The binder covers a largely helical surface of its target, a DRTGG domain-containing protein from Erysipelotrichaceae. Methionine and leucine side chains form a hydrophobic patch there, bordered by polar and charged groups.

Target sequence: MRADEITGAVHAVTLHTADAGWKEKEYSAAFATDLMSDALAMIQKSPESTVLITGLCNAQVLRTAEMLDVNLVIIVRGKHLSDLDLSIADEMNISLFSTDLTMYETCGILYEKGLHGI

Starting binder, a 68-residue minibinder: QKKRKLSPKKILEEFKLIAKIFVKERGLDPEIQDEMFDVLDKIFKKNDGVESLSRELTRAMREFIRRQ

Folding the sequences together gives this model.
């Protein structure tokens, strides 16, 4: 499932985009968590094709994604990063989006479209 | 994937911050954090290249997380 299909399906707004070609990147799995320790433990296979879905909205999400080589993050419940935290994202190759949907709604829509769990 | 260009010491500090968050969220014994820091410090002392340092710190972190 392409990044632009994923973000479109959950009506996400852009917070930050990776380099050119981010729209056409393919994703095969998603993982949803509010604990970065679970992201670190569970995202092991193909992190470059795994979408991180989280209700956290802070710089630690960005640092965790960077270490894991996760390049698409969806923040739920309409949260936005501060300008300071977004400046950190400028130094990374990560696409970061926000949806007004809850985590369960976001997961449900994406799962129905065939983007399953890790 | 594009990575931030940080000094070797700043790279080590970033990994230690991630280790702190992991230990805190999991409610692990503070001694486990000290063990993780000791492993990271040893890798830092053995590596003089930024790319090799980042690769070896990532490998060690993933292994330590997996064992918890």
């Amino acid at each position: 499932m392409r990044a632009d299909e994923i973000t479109g399906a959950v009506h996400a707004v852009t917070l930050h985009t990776a380099d050119a070609g981010w729209k056409e990147k393919e994703y095969s799995a998603a993982f949803a968590t509010d604990l970065m320790s679970d992201a670190l433990a569970m995202i092991q296979k193909s992190p470059e094709s795994t979408v991180l879905i989280t209700g956290l909205c802070n710089a630690q999400v960005l640092r965790t994604a960077e270490m894991l080589d996760v390049n698409l993050v969806i923040i739920v419940r309409g949260k936005h990063l501060s300008d300071l935290d977004l400046s950190i994202a400028d130094e990374m190759n990560i696409s970061l989006f926000s949806t007004d949907l809850t985590m369960y709604e976001t997961c449900g829509i994406l799962y129905e479209k065939g983007l399953h769990g890790i | 994937q594009k990575k931030r260009k940080l000094s070797p010491k700043k790279i080590l500090e970033e990994f230690k911050l991630i280790a702190k968050i992991f230990v805190k969220e999991r409610g692990l014994d503070p001694e486990i954090q000290d063990e993780m820091f000791d492993v990271l410090d040893k890798i830092f002392k053995k590596n003089d290249g930024v790319e090799s340092l980042s690769r070896e710190l990532t490998r060690a972190m993933r292994e330590f997380i997996r064992r918890q």

The binder lays its first and third helices against the patch around the target's Leu40 and Met67, while its N-terminal loop reaches the target's Glu66 and Asp69. All structures here are computed, and each change in binding is a prediction model's judgment of the interface, not a measurement. Every mutant is built on and compared with the working design, the best binder so far.

The first mutant has glutamate in place of Arg4 and isoleucine in place of Phe22, and is predicted to diminish binding. In the N-terminal loop, Arg4 forms a salt bridge with the target's Glu66 and lies against Glu91 and Met92; glutamate, whose charge suits these acidic neighbors poorly, only grazes Glu91. In helix 1, Ile22 keeps the target's Ser37 but loses Leu40, and the whole binder shifts. Either mutation could be responsible.

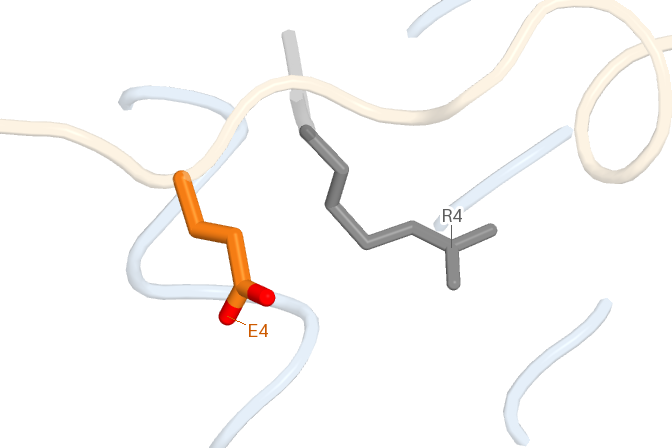
Glutamate in place of Arg4, with the old side chain gray and the new one orange; target residues, blue in these close-ups, are too distant to appear here. Throughout, dashed lines are the polar contacts of just the one model drawn; some don't hold up in repeat predictions, and the text doesn't count them.

Arginine in place of Lys3, together with lysine in place of Arg26, is predicted to diminish binding sharply. Originally, Lys3 pairs with the target's Asp69, while Arg26 in helix 1 pairs with its Asp38 and hydrogen-bonds to Ser37. Both mutations preserve charge, yet the mutant cannot be placed reliably on the target, so the cause stays unclear.

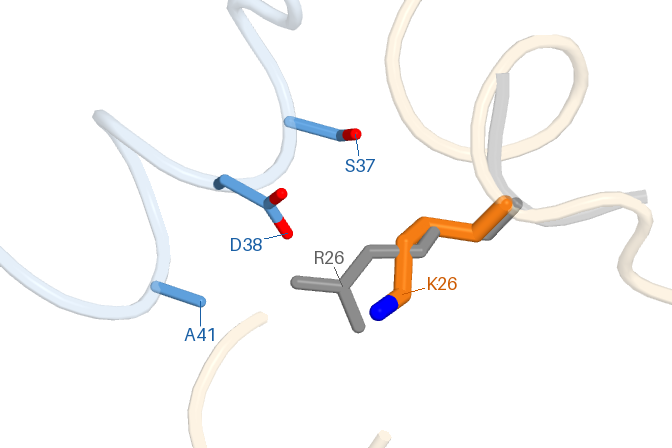
Lysine in place of Arg26, beside the target's Ser37, Asp38 and Ala41.

With proline in place of Gln1, arginine in place of Lys3 and aspartate in place of Glu25, predicted binding diminishes. Pro1 only brushes the target, and Arg3 reproduces the lysine's contacts. In helix 1, the shorter Asp25 still holds the target's Ser37 but loses the packing on Leu35 and the hydrogen bond to Met36's backbone. Reduced reach is a plausible cause, though it is not isolated.

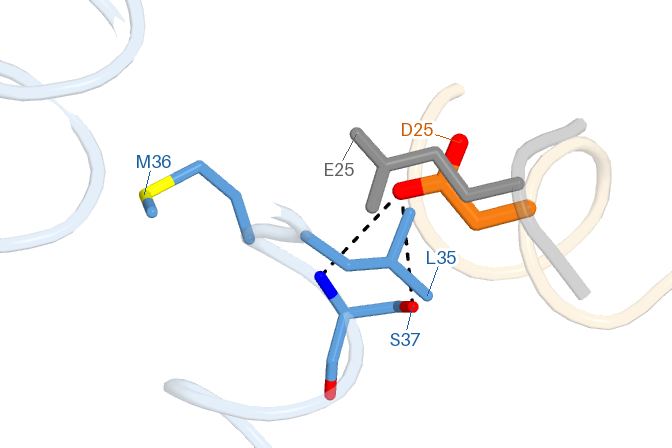
Aspartate in place of Glu25, with the target's Leu35, Met36 and Ser37.

Arginine in place of Ile11, tyrosine in place of Phe22 and lysine in place of Arg55 are together predicted to boost binding. From helix 1, Arg11 makes a salt bridge with the target's Glu66, where isoleucine had no lasting contact. Tyr22 rests on the target's Ser37 and Leu40 as phenylalanine did, and position 55 stays out of the interface. The new charge pair may explain the gain, and all three mutations enter the working design.

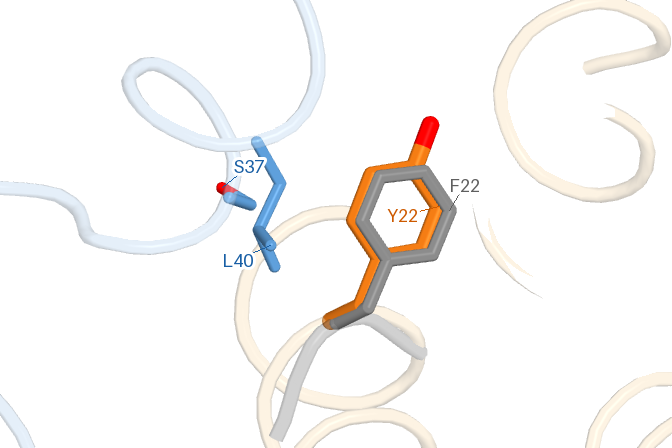
Tyrosine in place of Phe22, against the target's Ser37 and Leu40.

The next mutant carries asparagine in place of Gln1, threonine in place of Arg4 and aspartate in place of Glu25. It is predicted to diminish binding greatly, and no dependable complex emerges. Threonine cannot supply Arg4's salt bridge to the target's Glu66, and aspartate shortens the side chain that grips the target's Met36 and Ser37, so both ends of the interface may suffer.

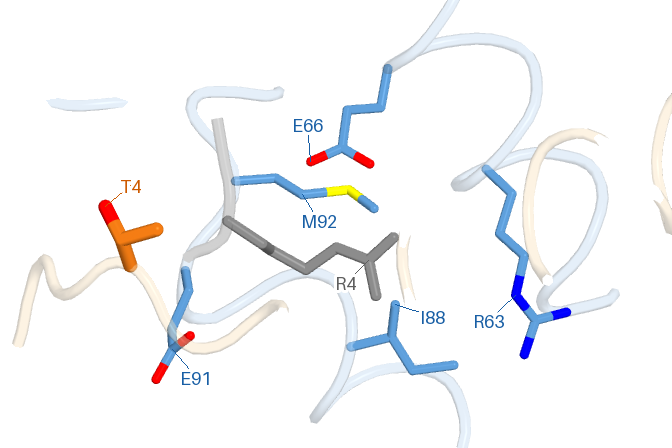
Threonine in place of Arg4, near the target's Arg63, Glu66, Ile88, Glu91 and Met92.

Phenylalanine in place of Ile21 is predicted to boost binding. At this helix 1 position, isoleucine touches only the target's Gln60, whereas the ring also reaches Met36 and Leu56. Neighboring contacts adjust, with the binder's Tyr22 now meeting Met36 too. The larger side chain probably covers hydrophobic surface that isoleucine left open, and Phe21 is carried forward.

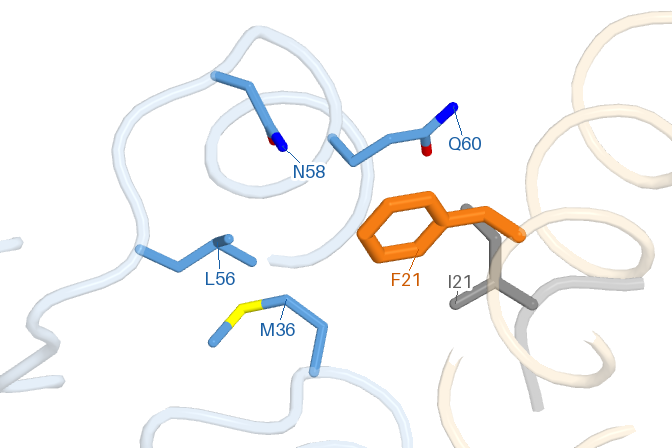
Phenylalanine in place of Ile21, among the target's Met36, Leu56, Asn58 and Gln60.

Predicted binding diminishes steeply with arginine in place of Glu25 and tyrosine in place of Arg26. Glu25 accepts hydrogen bonds from the target's backbone at Met36 and Ser37, a role that arginine, a donor, is ill suited to fill. Tyrosine cannot replace Arg26's salt bridge to the target's Asp38. These explanations are inferences, since the mutant's position on the target is uncertain.

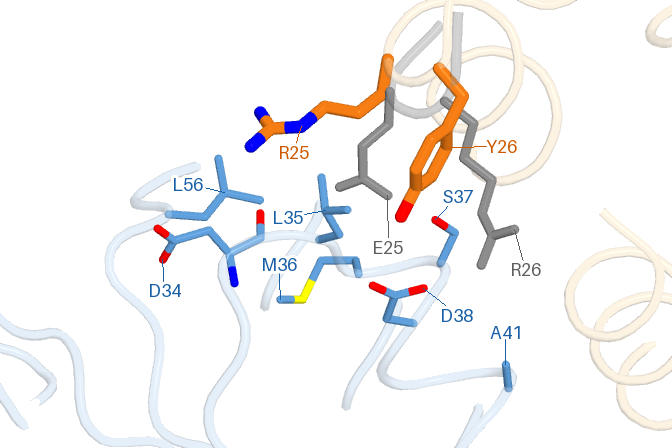
Arginine in place of Glu25 and tyrosine in place of Arg26, by the target's Asp34 to Asp38, Ala41 and Leu56.

Leucine in place of Ile18, with alanine in place of Val50, is predicted to boost binding. Leu18 in helix 1 retains isoleucine's contacts with the target's Arg63 and Met67 and adds Gln60. Position 50, in a loop, makes no stable contact either way. Leucine's different branching may fit the surface better, although alanine could contribute indirectly. Both join the working design.

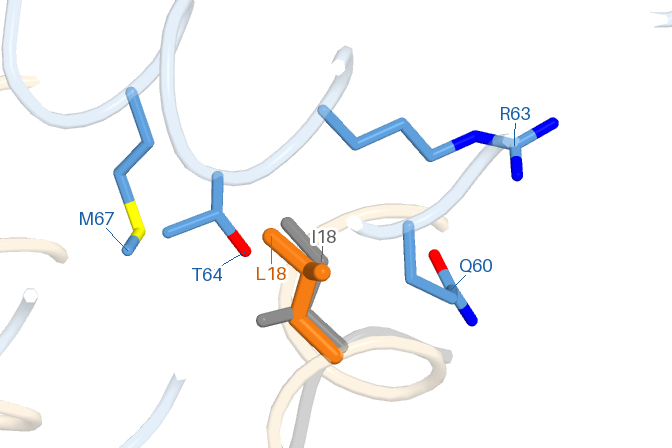
Leucine in place of Ile18, facing the target's Gln60, Arg63, Thr64 and Met67.

Leucine in place of Lys3, alanine in place of Val39 and lysine in place of Ser54 leave predicted binding essentially unchanged. Leu3 gives up the salt bridge to the target's Asp69 and the hydrogen bond to Glu66's backbone, but Lys54 makes those same contacts from helix 3 and may compensate. Position 39 in helix 2 stays clear of the target. None is kept.

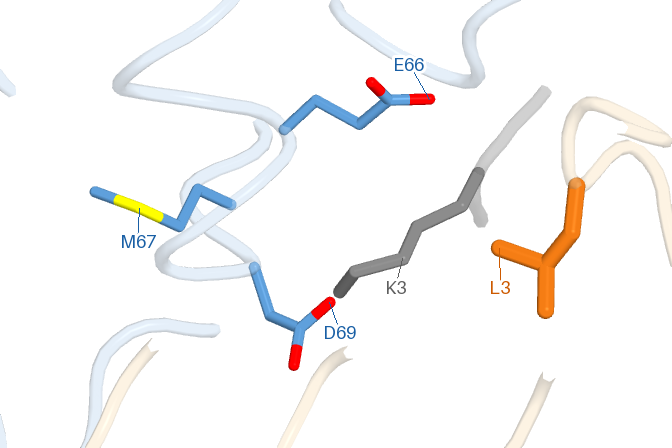
Leucine in place of Lys3, near the target's Glu66, Met67 and Asp69.

Leucine in place of Arg62 is predicted to diminish binding. In the working design, this helix 3 arginine hydrogen-bonds to the target's backbone at Leu40 and Ile43 and lies against Leu40 and Gln44. Leucine keeps only the Leu40 packing, and the binder's Arg66 trades its bonds to Ala41 and Gln44 for one to Leu40. Nonpolar contact alone apparently cannot replace arginine's hydrogen bonds.

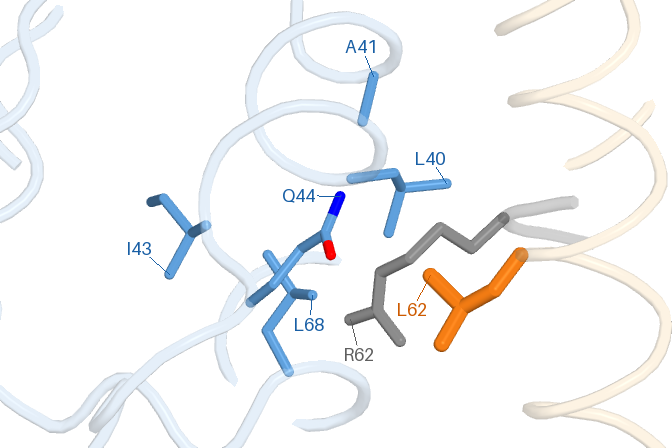
Leucine in place of Arg62, with the target's Leu40, Ala41, Ile43, Gln44 and Leu68.

A mutant with arginine in place of Lys2, asparagine in place of Phe37 and lysine in place of Ser54 is predicted to bind about as well as the working design. Where Lys2 merely skims the target, Arg2 pairs with its Asp19 and hydrogen-bonds to Asp90's backbone. Lys54 again reaches the target's Asp69, and position 37 in helix 2 has no steady partner. The added contacts bring no evident benefit, and the mutant is set aside.

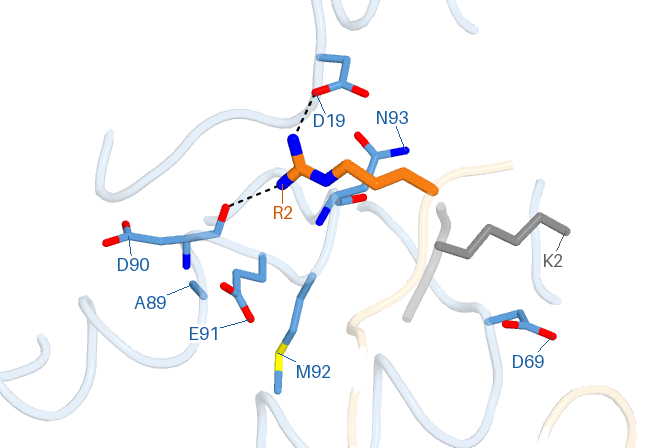
Arginine in place of Lys2, near the target's Asp19, Asp69 and Ala89 to Asn93.

Glutamine in place of Arg4 diminishes predicted binding. The arginine's salt bridge to the target's Glu66 and its packing on Glu91 and Met92 disappear, as does the binder's Glu14 salt bridge to Arg63. This single mutation suggests that the loop needs a long, positive side chain here, consistent with the earlier glutamate and threonine mutants.

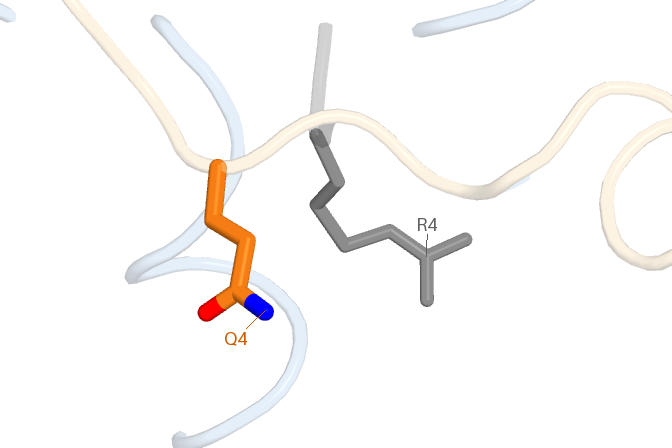
Glutamine in place of Arg4, with no target residue near enough to be drawn.

On its own, lysine in place of Ser54 makes no appreciable difference to predicted binding. Unlike serine, it reaches the target's Glu66 backbone, Met67 and Asp69. The binder's Lys3 already engages Glu66 and Asp69, so a second lysine may be redundant. Ser54 stays.

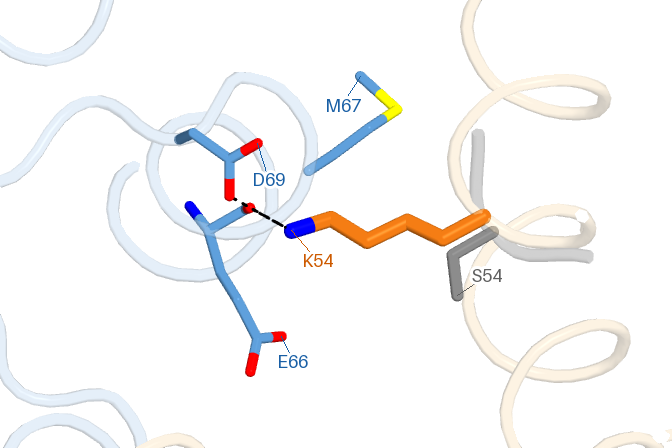
Lysine in place of Ser54, beside the target's Glu66, Met67 and Asp69.

Leucine in place of each of Tyr22, Glu25 and Arg62 is predicted to diminish binding severely, leaving no trustworthy binding arrangement. In the working design, Tyr22 spans the hydrophobic patch and hydrogen-bonds to the target's Thr64, while Glu25 and Arg62 bond to the target's backbone. Leucine side chains can make none of these hydrogen bonds, which probably accounts for the loss.

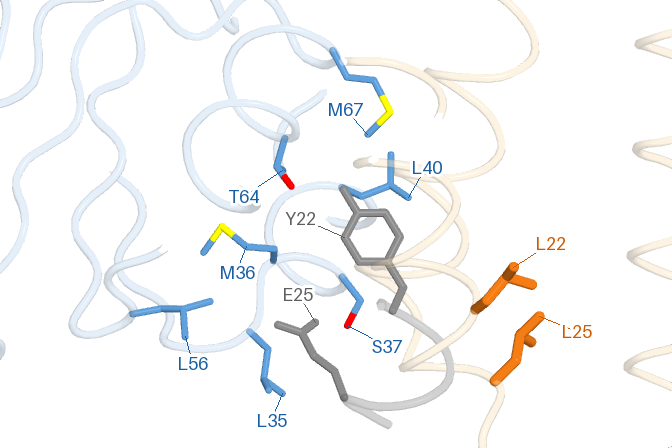
Leucine in place of Tyr22 and Glu25, with target residues including Met36, Ser37, Leu40, Thr64 and Met67.

Glutamate in place of Phe15, aspartate in place of Glu25 and lysine in place of Arg62 are predicted to diminish binding strongly. In helix 1, Glu15 brings a charge near the target's nonpolar Met67 and largely loses phenylalanine's contact with it. Asp25 retains its hydrogen bonds this time, though it no longer packs on the target's Met36. Lys62 lies on the target's Leu40 and Met67 without arginine's backbone bonds. The share of each mutation is unknown.

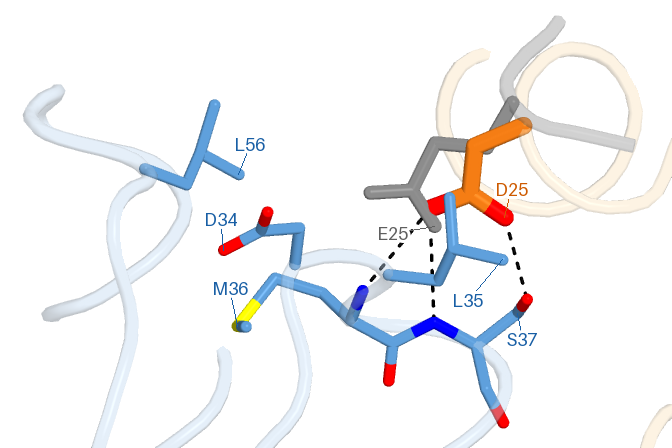
Aspartate in place of Glu25, with the target's Asp34, Leu35, Met36, Ser37 and Leu56.

With alanine in place of Phe15, predicted binding holds roughly level. The contact with the target's Met67 vanishes, while the binder's Leu17 gains one with Arg63. The ring therefore seems dispensable, and any harm from glutamate here would more likely reflect its charge. The working design keeps Phe15.

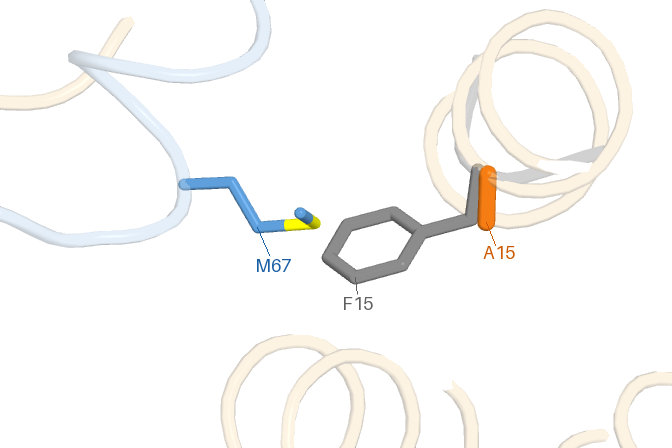
Alanine in place of Phe15, next to the target's Met67.

The best design overall carries Arg11, Leu18, Phe21, Tyr22, Ala50 and Lys55. It is predicted to bind far better than the starting binder, with a confidently modelled interface.

Final sequence: QKKRKLSPKKRLEEFKLLAKFYVKERGLDPEIQDEMFDVLDKIFKKNDGAESLSKELTRAMREFIRRQ

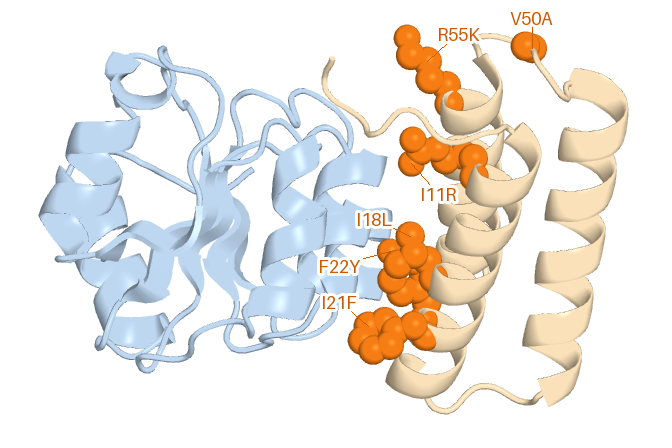
The final complex, with the target pale blue, the binder pale orange and the side chains that differ from the start as orange spheres.

Against this target, the predictions favor a hydrophobic center on helix 1 with polar anchors around it. The clearest gain is an aromatic ring at binder position 21, covering the target's Met36 and Leu56. Leucine at 18 and tyrosine at 22 extend that cover to Met67 and Leu40, though each arrived alongside other mutations. Arginine is favored at binder position 4, facing the target's Glu66, and at 62, bonding to the backbone at Leu40 and Ile43. Less directly, the predictions support Arg11 against the target's Glu66, and Glu25 and Arg26 against its Met36, Ser37 and Asp38.

The changes to avoid are those that shorten these anchors, reverse their charge or make them nonpolar. Extra positive side chains aimed at the rim from binder positions 2 and 54 bring no predicted gain, and position 15 tolerates alanine, so a contact in a model does not by itself show that a residue matters.